The target was an SCO family protein from an Anaerolineae bacterium, possibly a single domain of it: MFRLSEQTGKIHLIFFGYTSCPDFCPTTLAEMKLLTDDLGADAENVQVLFITVDPEKDTPEKIQEYVSRFNTNFIGLSGTQAELEPIWQGYGIFREVTNQSTALGTVINHTVRLYLVDLEGNLRLSYAYGTPYTDVVFDIELLLDEAK

The starting binder was an antibody Fv: VH: DVQLQESGPSLVKPSQTLSLTCSVTGDPDEFDPWSWIRKFPGNRLEYMGYVFLEGYNYYNPSLKSRISITRDTSKNQYYLDLNSVTTEDTATYYCANLLGRYWGQGTLVTVSA VL: DIVLTQSPATLSVTPGNSVSLSCRASQSVRYSLHWYQQKSHESPRLLIKYVPFLLSGIPSRFSGSGSGTDFTLSINSVETEDFGMYFCQQRYNNHTTFGGGTKLEIK

Folding the sequences together gives this model.
């Protein structure tokens, strides 16, 4: 069982989505790949977490396979709805299943913010969708430098 | 250790397509974004664009729809196509990774009638 | 486009002296300002990614400062291998551009 309170020693970048998301999630994962490449060796101190808002369709195996296509070091988290609801509520995640479908499946509206948890496990920053990933890189480098 | 090498013609006639290949050796990450940059006479550098994951490429707007950057991961090669060249496209062309850590040696391409 | 203006265009220096190279952006790039060195007949070499962070293996006589629109690359006690071109680059919002360069030459 993955617990953020037990994941000290790394900066965590956390966002919520689902594997059938047509745009926001794959765009964010592609940018997280750019971010980890930009960090270079410092990426070993960072963990990207993608937490599903669609646990019925996103099995743990499916979500991990999905994120691994962007970077093998990314972690995809799923579980039962009962296990995930406290996490969604803790981050204030909005989610809404719609009538719309794409070739990938039913569209779910959800919160698209990126969350930064610092080396001590504290939620330190959040970023609106569309924030340049280079701002996030700089914030990470600053936090890693301060820890020295 | 990653190495990049550009190949292609050194002379291209106006209105033709400039096509260059970048070959990557030395344990490349197949998901790395790979870019083309060119250096004009007079030392001005211009970022041309990069190829990344499907659907996540970038092209410099000043090159409009003249540019295409593609890749063949099975060969560890990526390609620049620049259409409808003029003498103003004469430059040294470099391939590099997006972050600028690895660069090829550069290849001078002259556009002349 | 974000225009980067480097000054001076040419800087002549006797080895052992210190220099500063300026890069000014037409709008804020916050900290996404990067510095390259290019020696004659060589490819560009990245010195600094995200001012002020110096890449591993770059001599400590190099340093970067600034934020937003005004940036400086400093070389303390210039050595003979430092002569060449220096370029600033911004990578803010995918609008990647380079400055016009500063040539550092022996006096």
């Amino acid at each position: 069982m993955f617990r953020l309170s037990e994941q000290t020693g790394k900066i965590h970048l956390i966002f919520f989505g689902y594997t059938s998301c047509p745009d926001f999630c794959p765009t964010t994962l592609a940018e997280m790949k750019l971010l980890t490449d930009d960090l270079g060796a410092d990426a070993e101190n960072v963990q990207v977490l993608f937490i599903t808002v669609d646990p019925e369709k996103d099995t743990p195996e499916k979500i991990q396979e999905y994120v691994s296509r962007f970077n093998t070091n990314f972690i995809g988290l799923s579980g039962t709805q009962a296990e995930l609801e406290p996490i969604w509520q803790g981050y204030g995640i909005f989610r809404e299943v719609t009538n719309q479908s794409t070739a990938l499946g039913t569209v779910i509206n959800h919160t698209v913010r990126l969350y930064l948890v610092d080396l001590e496990g504290n939620l330190r920053l959040s970023y609106a969708y569309g924030t340049p990933y280079t701002d996030v890189v700089f914030d990470i480098e600053l936090l890693l430098d301060e820890a020295k | 250790d990653v190495q990049l090498q550009e190949s292609g013609p050194s002379l291209v006639k106006p209105s033709q397509t400039l096509s260059l290949t970048c070959s990557v050796t030395g344990d490349p990450d197949e998901f790395d974004p790979w870019s083309w940059i060119r250096k004009f006479p007079g030392n001005r550098l211009e970022y041309m664009g990069y190829v990344f994951l499907e659907g996540y490429n970038y092209y410099n707007p000043s090159l409009k729809s003249r540019i295409s950057i593609t890749r063949d991961t099975s060969k560890n090669q990526y390609y620049l196509d620049l259409n409808s060249v003029t003498t103003e496209d004469t430059a040294t062309y470099y391939c590099a990774n997006l972050l600028g850590r690895y660069w090829g040696q550069g290849t001078l391409v002259t556009v002349s009638a | 486009d974000i225009v980067l203006t480097q000054s001076p265009a040419t800087l002549s220096v006797t080895p052992g002296n210190s220099v500063s190279l300026s890069c000014r952006a037409s709008q804020s790039v916050r900290y996404s300002l990067h510095w390259y060195q290019q020696k004659s007949h060589e490819s560009p070499r990245l010195l600094i990614k995200y001012v002020p962070f110096l890449l591993s293996g770059i001599p400590s006589r190099f340093s970067g400062s600034g934020s937003g629109t005004d940036f400086t690359l400093s070389i303390n006690s210039v050595e003979t291998e430092d002569f060449g071109m220096y370029f600033c680059q911004q990578r803010y919002n995918n609008h990647t551009t380079f400055g016009g360069g500063t040539k550092l030459e022996i006096k």

The site was largely helical. The heavy chain covered the target's Ala30, Lys33, Leu34, Asp37 and Phe70, and both chains met Asp38. The light chain faced the stretch from Pro132 to Asp145, where hydrophobic Val137, Phe138 and Leu142 lay among acidic side chains. Below, binder residues are marked heavy or light, and unmarked residues are the target's. Numbering runs sequentially along each chain. All structures and binding outcomes here came from computation, and none was measured.

When heavy L99A was introduced in CDR-H3, predicted binding became much tighter. The leucine had rested against Asp37 and Asp38. The alanine kept only the Asp38 contact, while heavy Arg101 gained a hydrogen bond to that residue's backbone. Trimming a bulky hydrophobic group beside two carboxylates may have let the loop settle more comfortably. This variant became the running best.

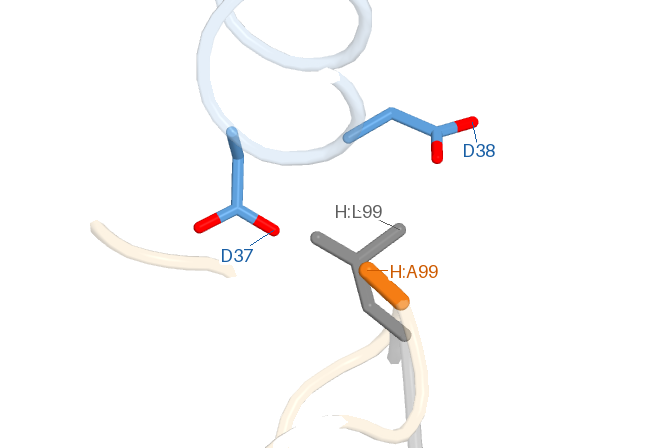
Heavy L99A is shown beside Asp37 and Asp38, with the old side chain gray, the new one orange and target residues blue. In every panel, a dashed line is a polar contact in that particular model; some don't hold up in repeat predictions, and the text doesn't count them.

Light Y50Q, in CDR-L2, likely made the binder looser than the running best. The tyrosine had hydrogen-bonded to Asp38 and lain against it, Thr134, Val137 and Phe138. Glutamine bonded to the Thr134 backbone but gave up Asp38 and Phe138. New contacts elsewhere, including heavy Leu98 with Leu34, apparently could not make up for a ring that spanned both stretches of the site. The tyrosine stayed.

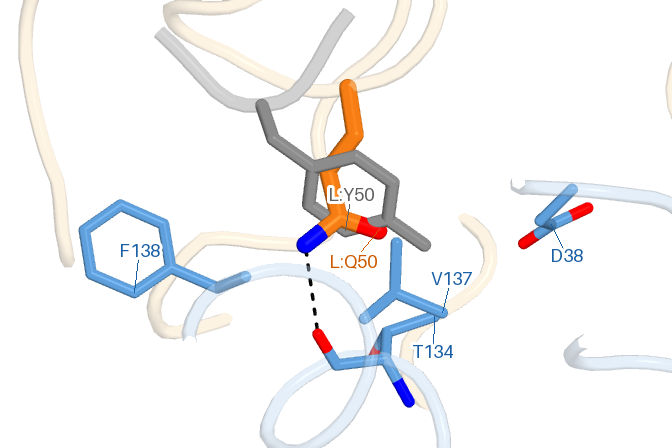
Light Y50Q is shown with Asp38, Thr134, Val137 and Phe138.

Carrying light Y31E in CDR-L1 and light R91K in CDR-L3, the binder was probably far weaker than the running best. The tyrosine had touched Phe138, and the arginine had formed a salt bridge with Asp38. The variant could not be placed reliably, leaving its contacts unknown. Glutamate would seem a poor partner for a phenyl ring in acidic surroundings, but this pair alone could not assign blame. Neither replacement was kept.

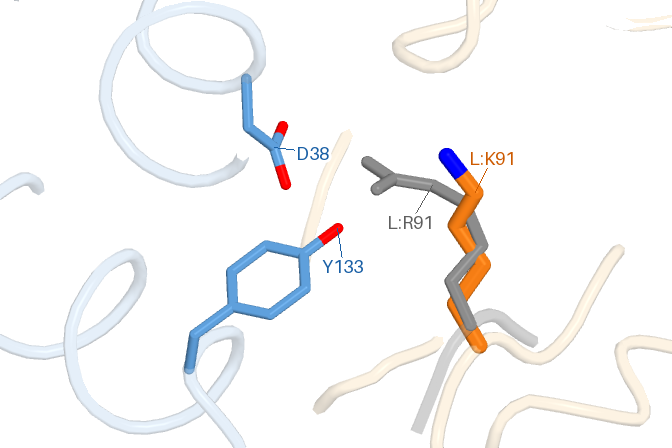
Light R91K is overlaid on the earlier pose near Asp38 and Tyr133.

With light K49I in the framework, modelled binding became much looser. In the running best, the lysine had donated hydrogen bonds to the backbones of Asp38 and Leu39 and paired with Glu141. No dependable arrangement emerged for the variant, but an isoleucine side chain can make none of those bonds, which plausibly explained the loss. The lysine was retained.

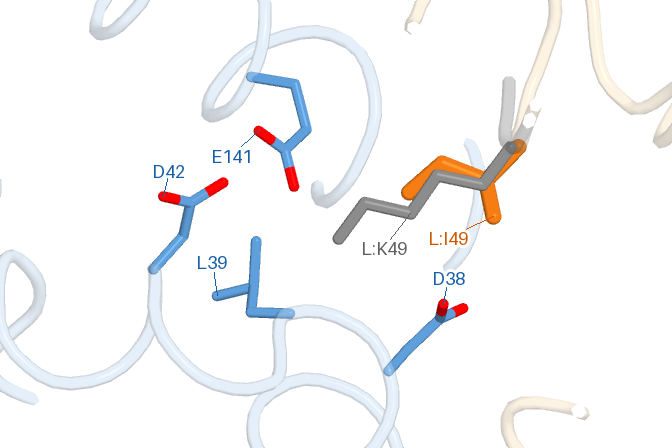
Light K49I is overlaid on the earlier pose near Asp38, Leu39, Asp42 and Glu141.

Heavy D29W, in CDR-H1, likely made a far looser binder. The aspartate had formed a salt bridge with Lys33, and where the tryptophan would sit remained uncertain. Either the lost charge or the bulk of the indole could have been responsible, and the replacement was dropped.

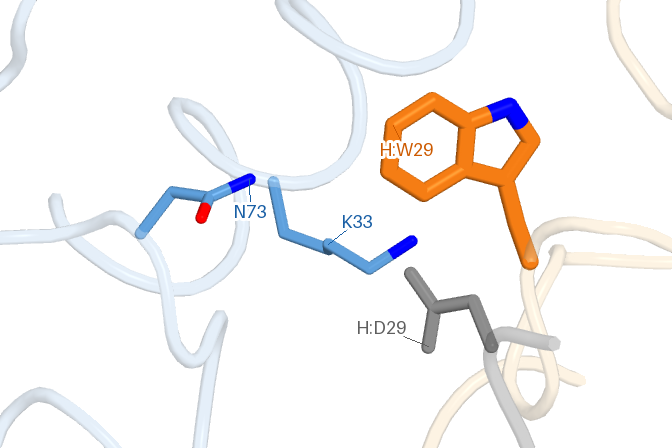
Heavy D29W is shown with Lys33 and Asn73.

Carrying heavy Y50W in CDR-H2 and light R91G, the binder was probably no different from the running best. The tyrosine had only grazed Leu34, and the tryptophan found no consistent partner. Glycine surrendered the Asp38 salt bridge, and light Lys49 lost its bridge to Glu141. Fresh contacts, including heavy Ala99 with Asp37 and heavy Arg101 with Gly40, may have compensated. Neither bridge seemed indispensable in this combination, but the pair was not adopted.

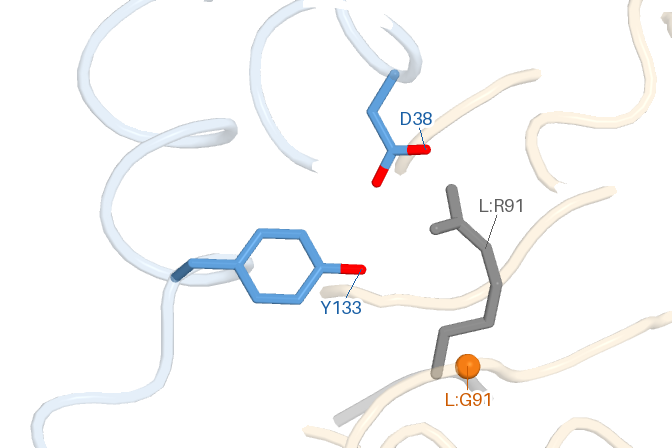
Light R91G is shown with Asp38 and Tyr133.

When light Y31H and light S32A entered CDR-L1 together, predicted binding tightened. Histidine preserved the contact with Phe138, and alanine brushed Thr134 much as serine had. Elsewhere, light Arg91 gained a hydrogen bond to Tyr133, while a few contacts lapsed, including light Tyr50 with Phe138. The smaller side chains may have let their neighbors adjust, though neither could be credited alone. Both joined heavy L99A in the running best.

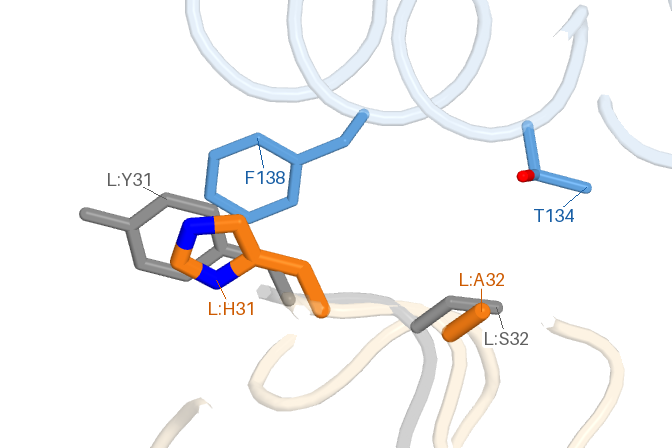
Light Y31H and light S32A are shown with Thr134 and Phe138.

Light Y92L, in CDR-L3, likely loosened binding relative to this new running best. Tyrosine and leucine each made only glancing contact with Thr134, so the contacts did not explain the decline. The tyrosine remained.

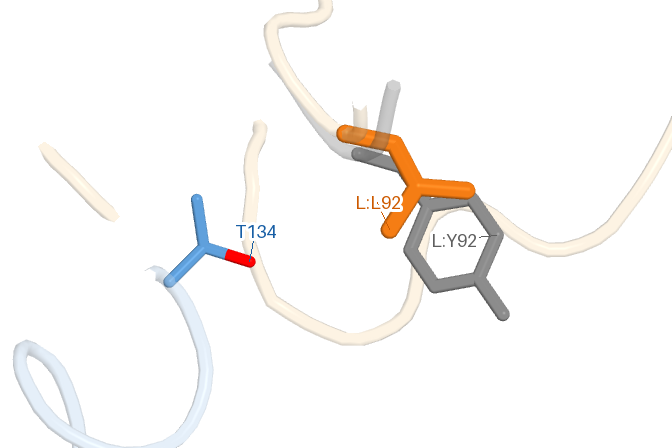
Light Y92L is shown beside Thr134.

With heavy F52T in CDR-H2 and light F53Y in CDR-L2, the binder was probably much weaker. Heavy Phe52 had covered Ala30, Lys33 and Leu34, while light Phe53 had nestled against Phe138, Glu141, Leu142 and Asp145. The variant yielded no trustworthy binding geometry. Threonine offers less hydrophobic surface, and tyrosine adds a hydroxyl that can be costly to bury, so either might have done the damage. Both were discarded.

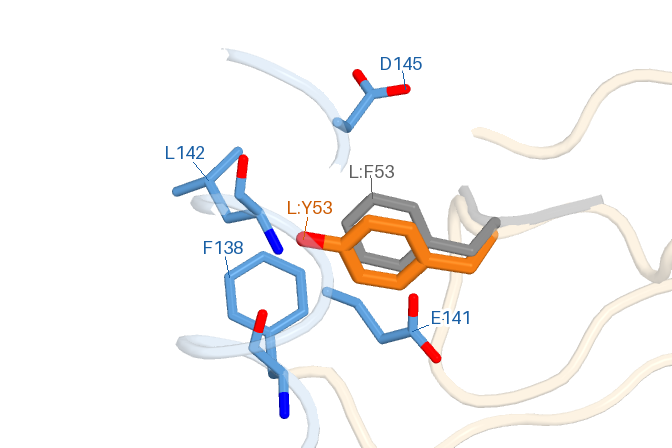
Light F53Y is overlaid on the earlier pose near Phe138, Glu141, Leu142 and Asp145.

Introducing heavy D32H in CDR-H1 gave looser computed binding. The aspartate had paired with Lys33 while sitting near the like charge of Asp37. Histidine removed that repulsion and leaned on Asp37, but the salt bridge disappeared, as did a hydrogen bond from heavy Arg101 to the Asp37 backbone. Those losses seemingly outweighed the relief, and the aspartate stayed.

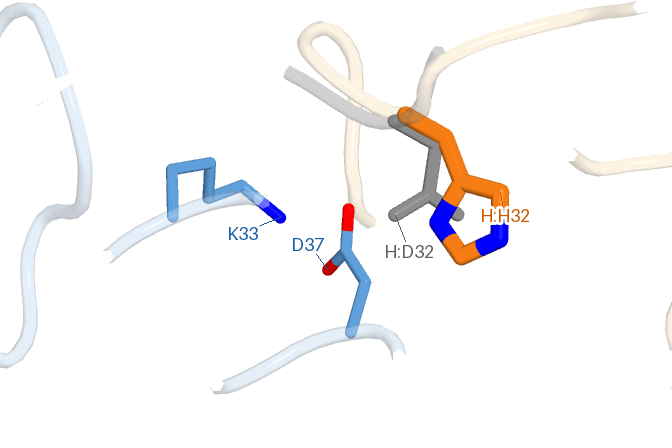
Heavy D32H is shown with Lys33 and Asp37.

Heavy D29E, together with light P52S in CDR-L2, likely made the binder looser. Glutamate kept the Lys33 bridge and avoided Asp37, while serine lost the proline's faint touch on Phe138. Light Arg30 and light Tyr50 regained contacts, but light Arg91 lost its bond to Tyr133. That loss, or the greater flexibility of either new residue, could have mattered. Neither replacement was carried forward.

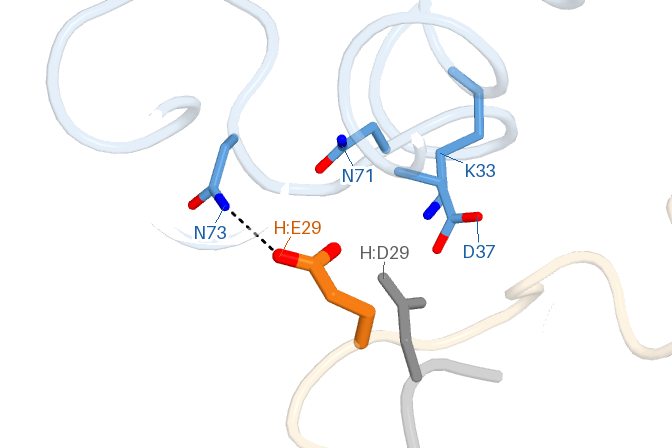
Heavy D29E is shown with Lys33, Asp37, Asn71 and Asn73.

Carrying heavy P33V in CDR-H1, the binder probably held about as well as the running best. Valine kept the Leu34 contact and added Asp37, including a hydrogen bond through its own backbone. Neighboring residues gained contacts too, but heavy Asp29 lost its Lys33 bridge. The exchange looked roughly even, suggesting that heavy D29W had suffered from more than a missing bridge. The proline was kept.

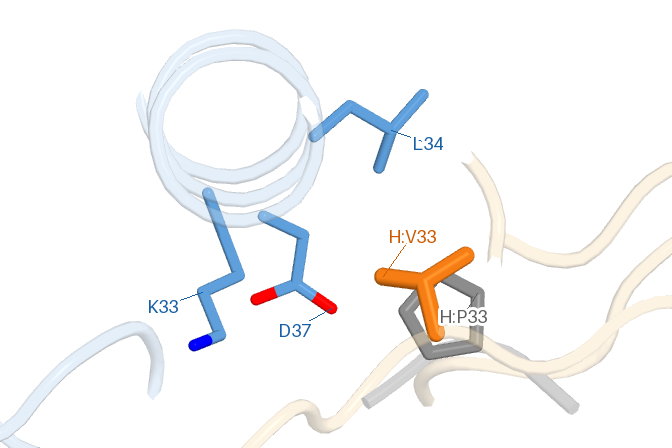
Heavy P33V is shown with Lys33, Leu34 and Asp37.

When heavy F31S was introduced in the same loop, predicted binding held steady. The ring's contact with Arg69 gave way to a hydrogen bond from serine to the Phe70 backbone. This position appeared to accept either kind of interaction, and the running best was unchanged.

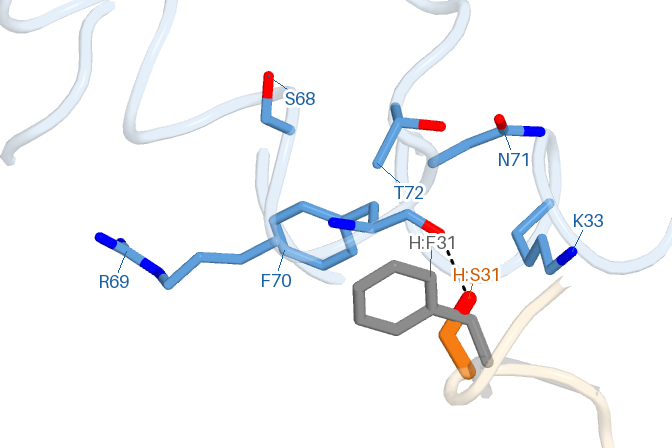
Heavy F31S is shown with Lys33 and the stretch from Ser68 to Thr72.

Light V51G, in CDR-L2, likely left the binder neither tighter nor looser. Valine had scarcely reached Phe138, and glycine made no lasting contact, so there was presumably little to lose. Some nearby packing was gained, while light Phe53 let go of Asp145. The replacement was not taken up.

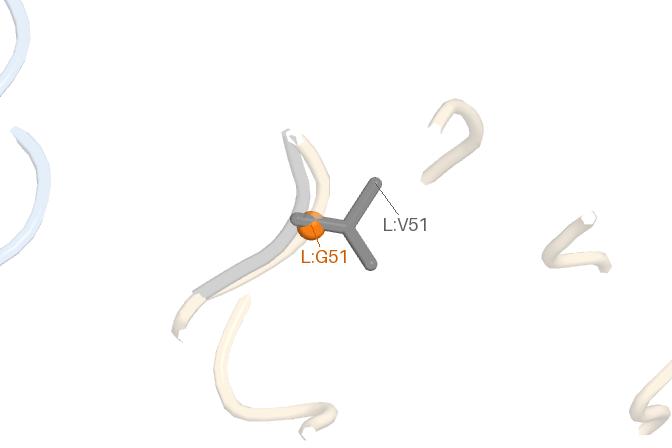
Light V51G is shown with no target residue near enough to draw.

Carrying light R91K alone, the binder was probably on a par with the running best. Lysine preserved the Asp38 salt bridge and shed the Tyr133 hydrogen bond at little apparent cost, making that bond a doubtful explanation for earlier gains and losses. The result also pointed to light Y31E as the likelier culprit in their earlier pairing, although the background had since changed. The arginine stayed.

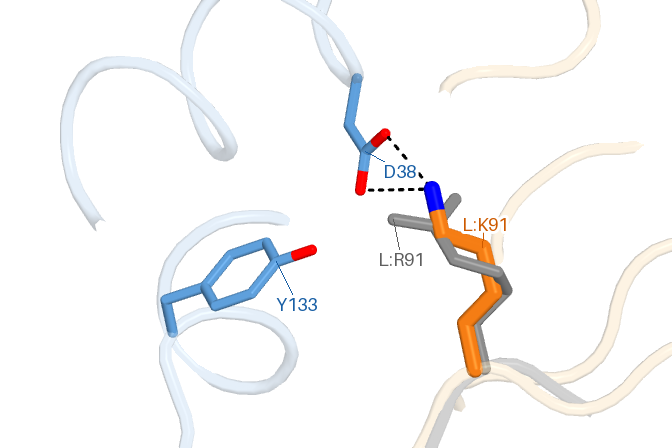
Light R91K is shown with Asp38 and Tyr133.

The best design overall carried heavy L99A, light Y31H and light S32A. Its interface was modelled with confidence, and it was predicted to bind far better than the start: VH: DVQLQESGPSLVKPSQTLSLTCSVTGDPDEFDPWSWIRKFPGNRLEYMGYVFLEGYNYYNPSLKSRISITRDTSKNQYYLDLNSVTTEDTATYYCANLAGRYWGQGTLVTVSA VL: DIVLTQSPATLSVTPGNSVSLSCRASQSVRHALHWYQQKSHESPRLLIKYVPFLLSGIPSRFSGSGSGTDFTLSINSVETEDFGMYFCQQRYNNHTTFGGGTKLEIK

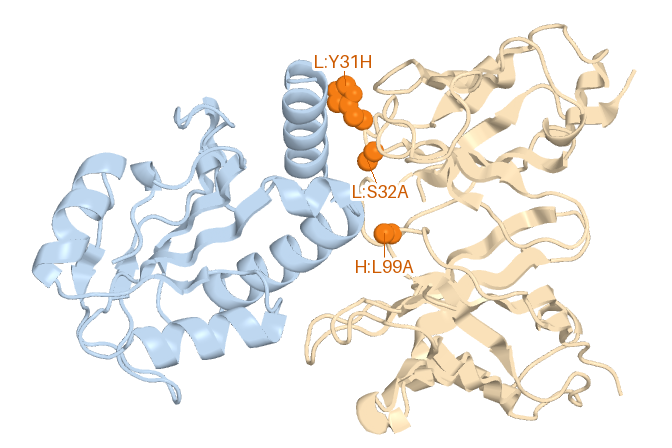
The final complex is shown with the target pale blue, the binder pale orange and the side chains that differ from the start as orange spheres.

Taken together, the predictions favored aromatic rings on the target's hydrophobic patches, flanked by complementary charges. The rings were tyrosine at light 50, histidine or tyrosine at light 31, and phenylalanines at heavy 52 and light 53, though those two were only changed together. The charges were aspartates at heavy 29 and 32, facing Lys33, and lysine at light 49, reaching the Asp38 and Leu39 backbones. Heavy 99 did much better with a small side chain, and light 92 preferred tyrosine to leucine for unclear reasons. Light 51 and 91 and heavy 31 and 33 tolerated the replacements tried. The predictions argued against hydrophobic bulk at heavy 29 or 99, a nonpolar residue at light 49, removing the ring at light 50 and, more tentatively, an acid at light 31 beside Phe138.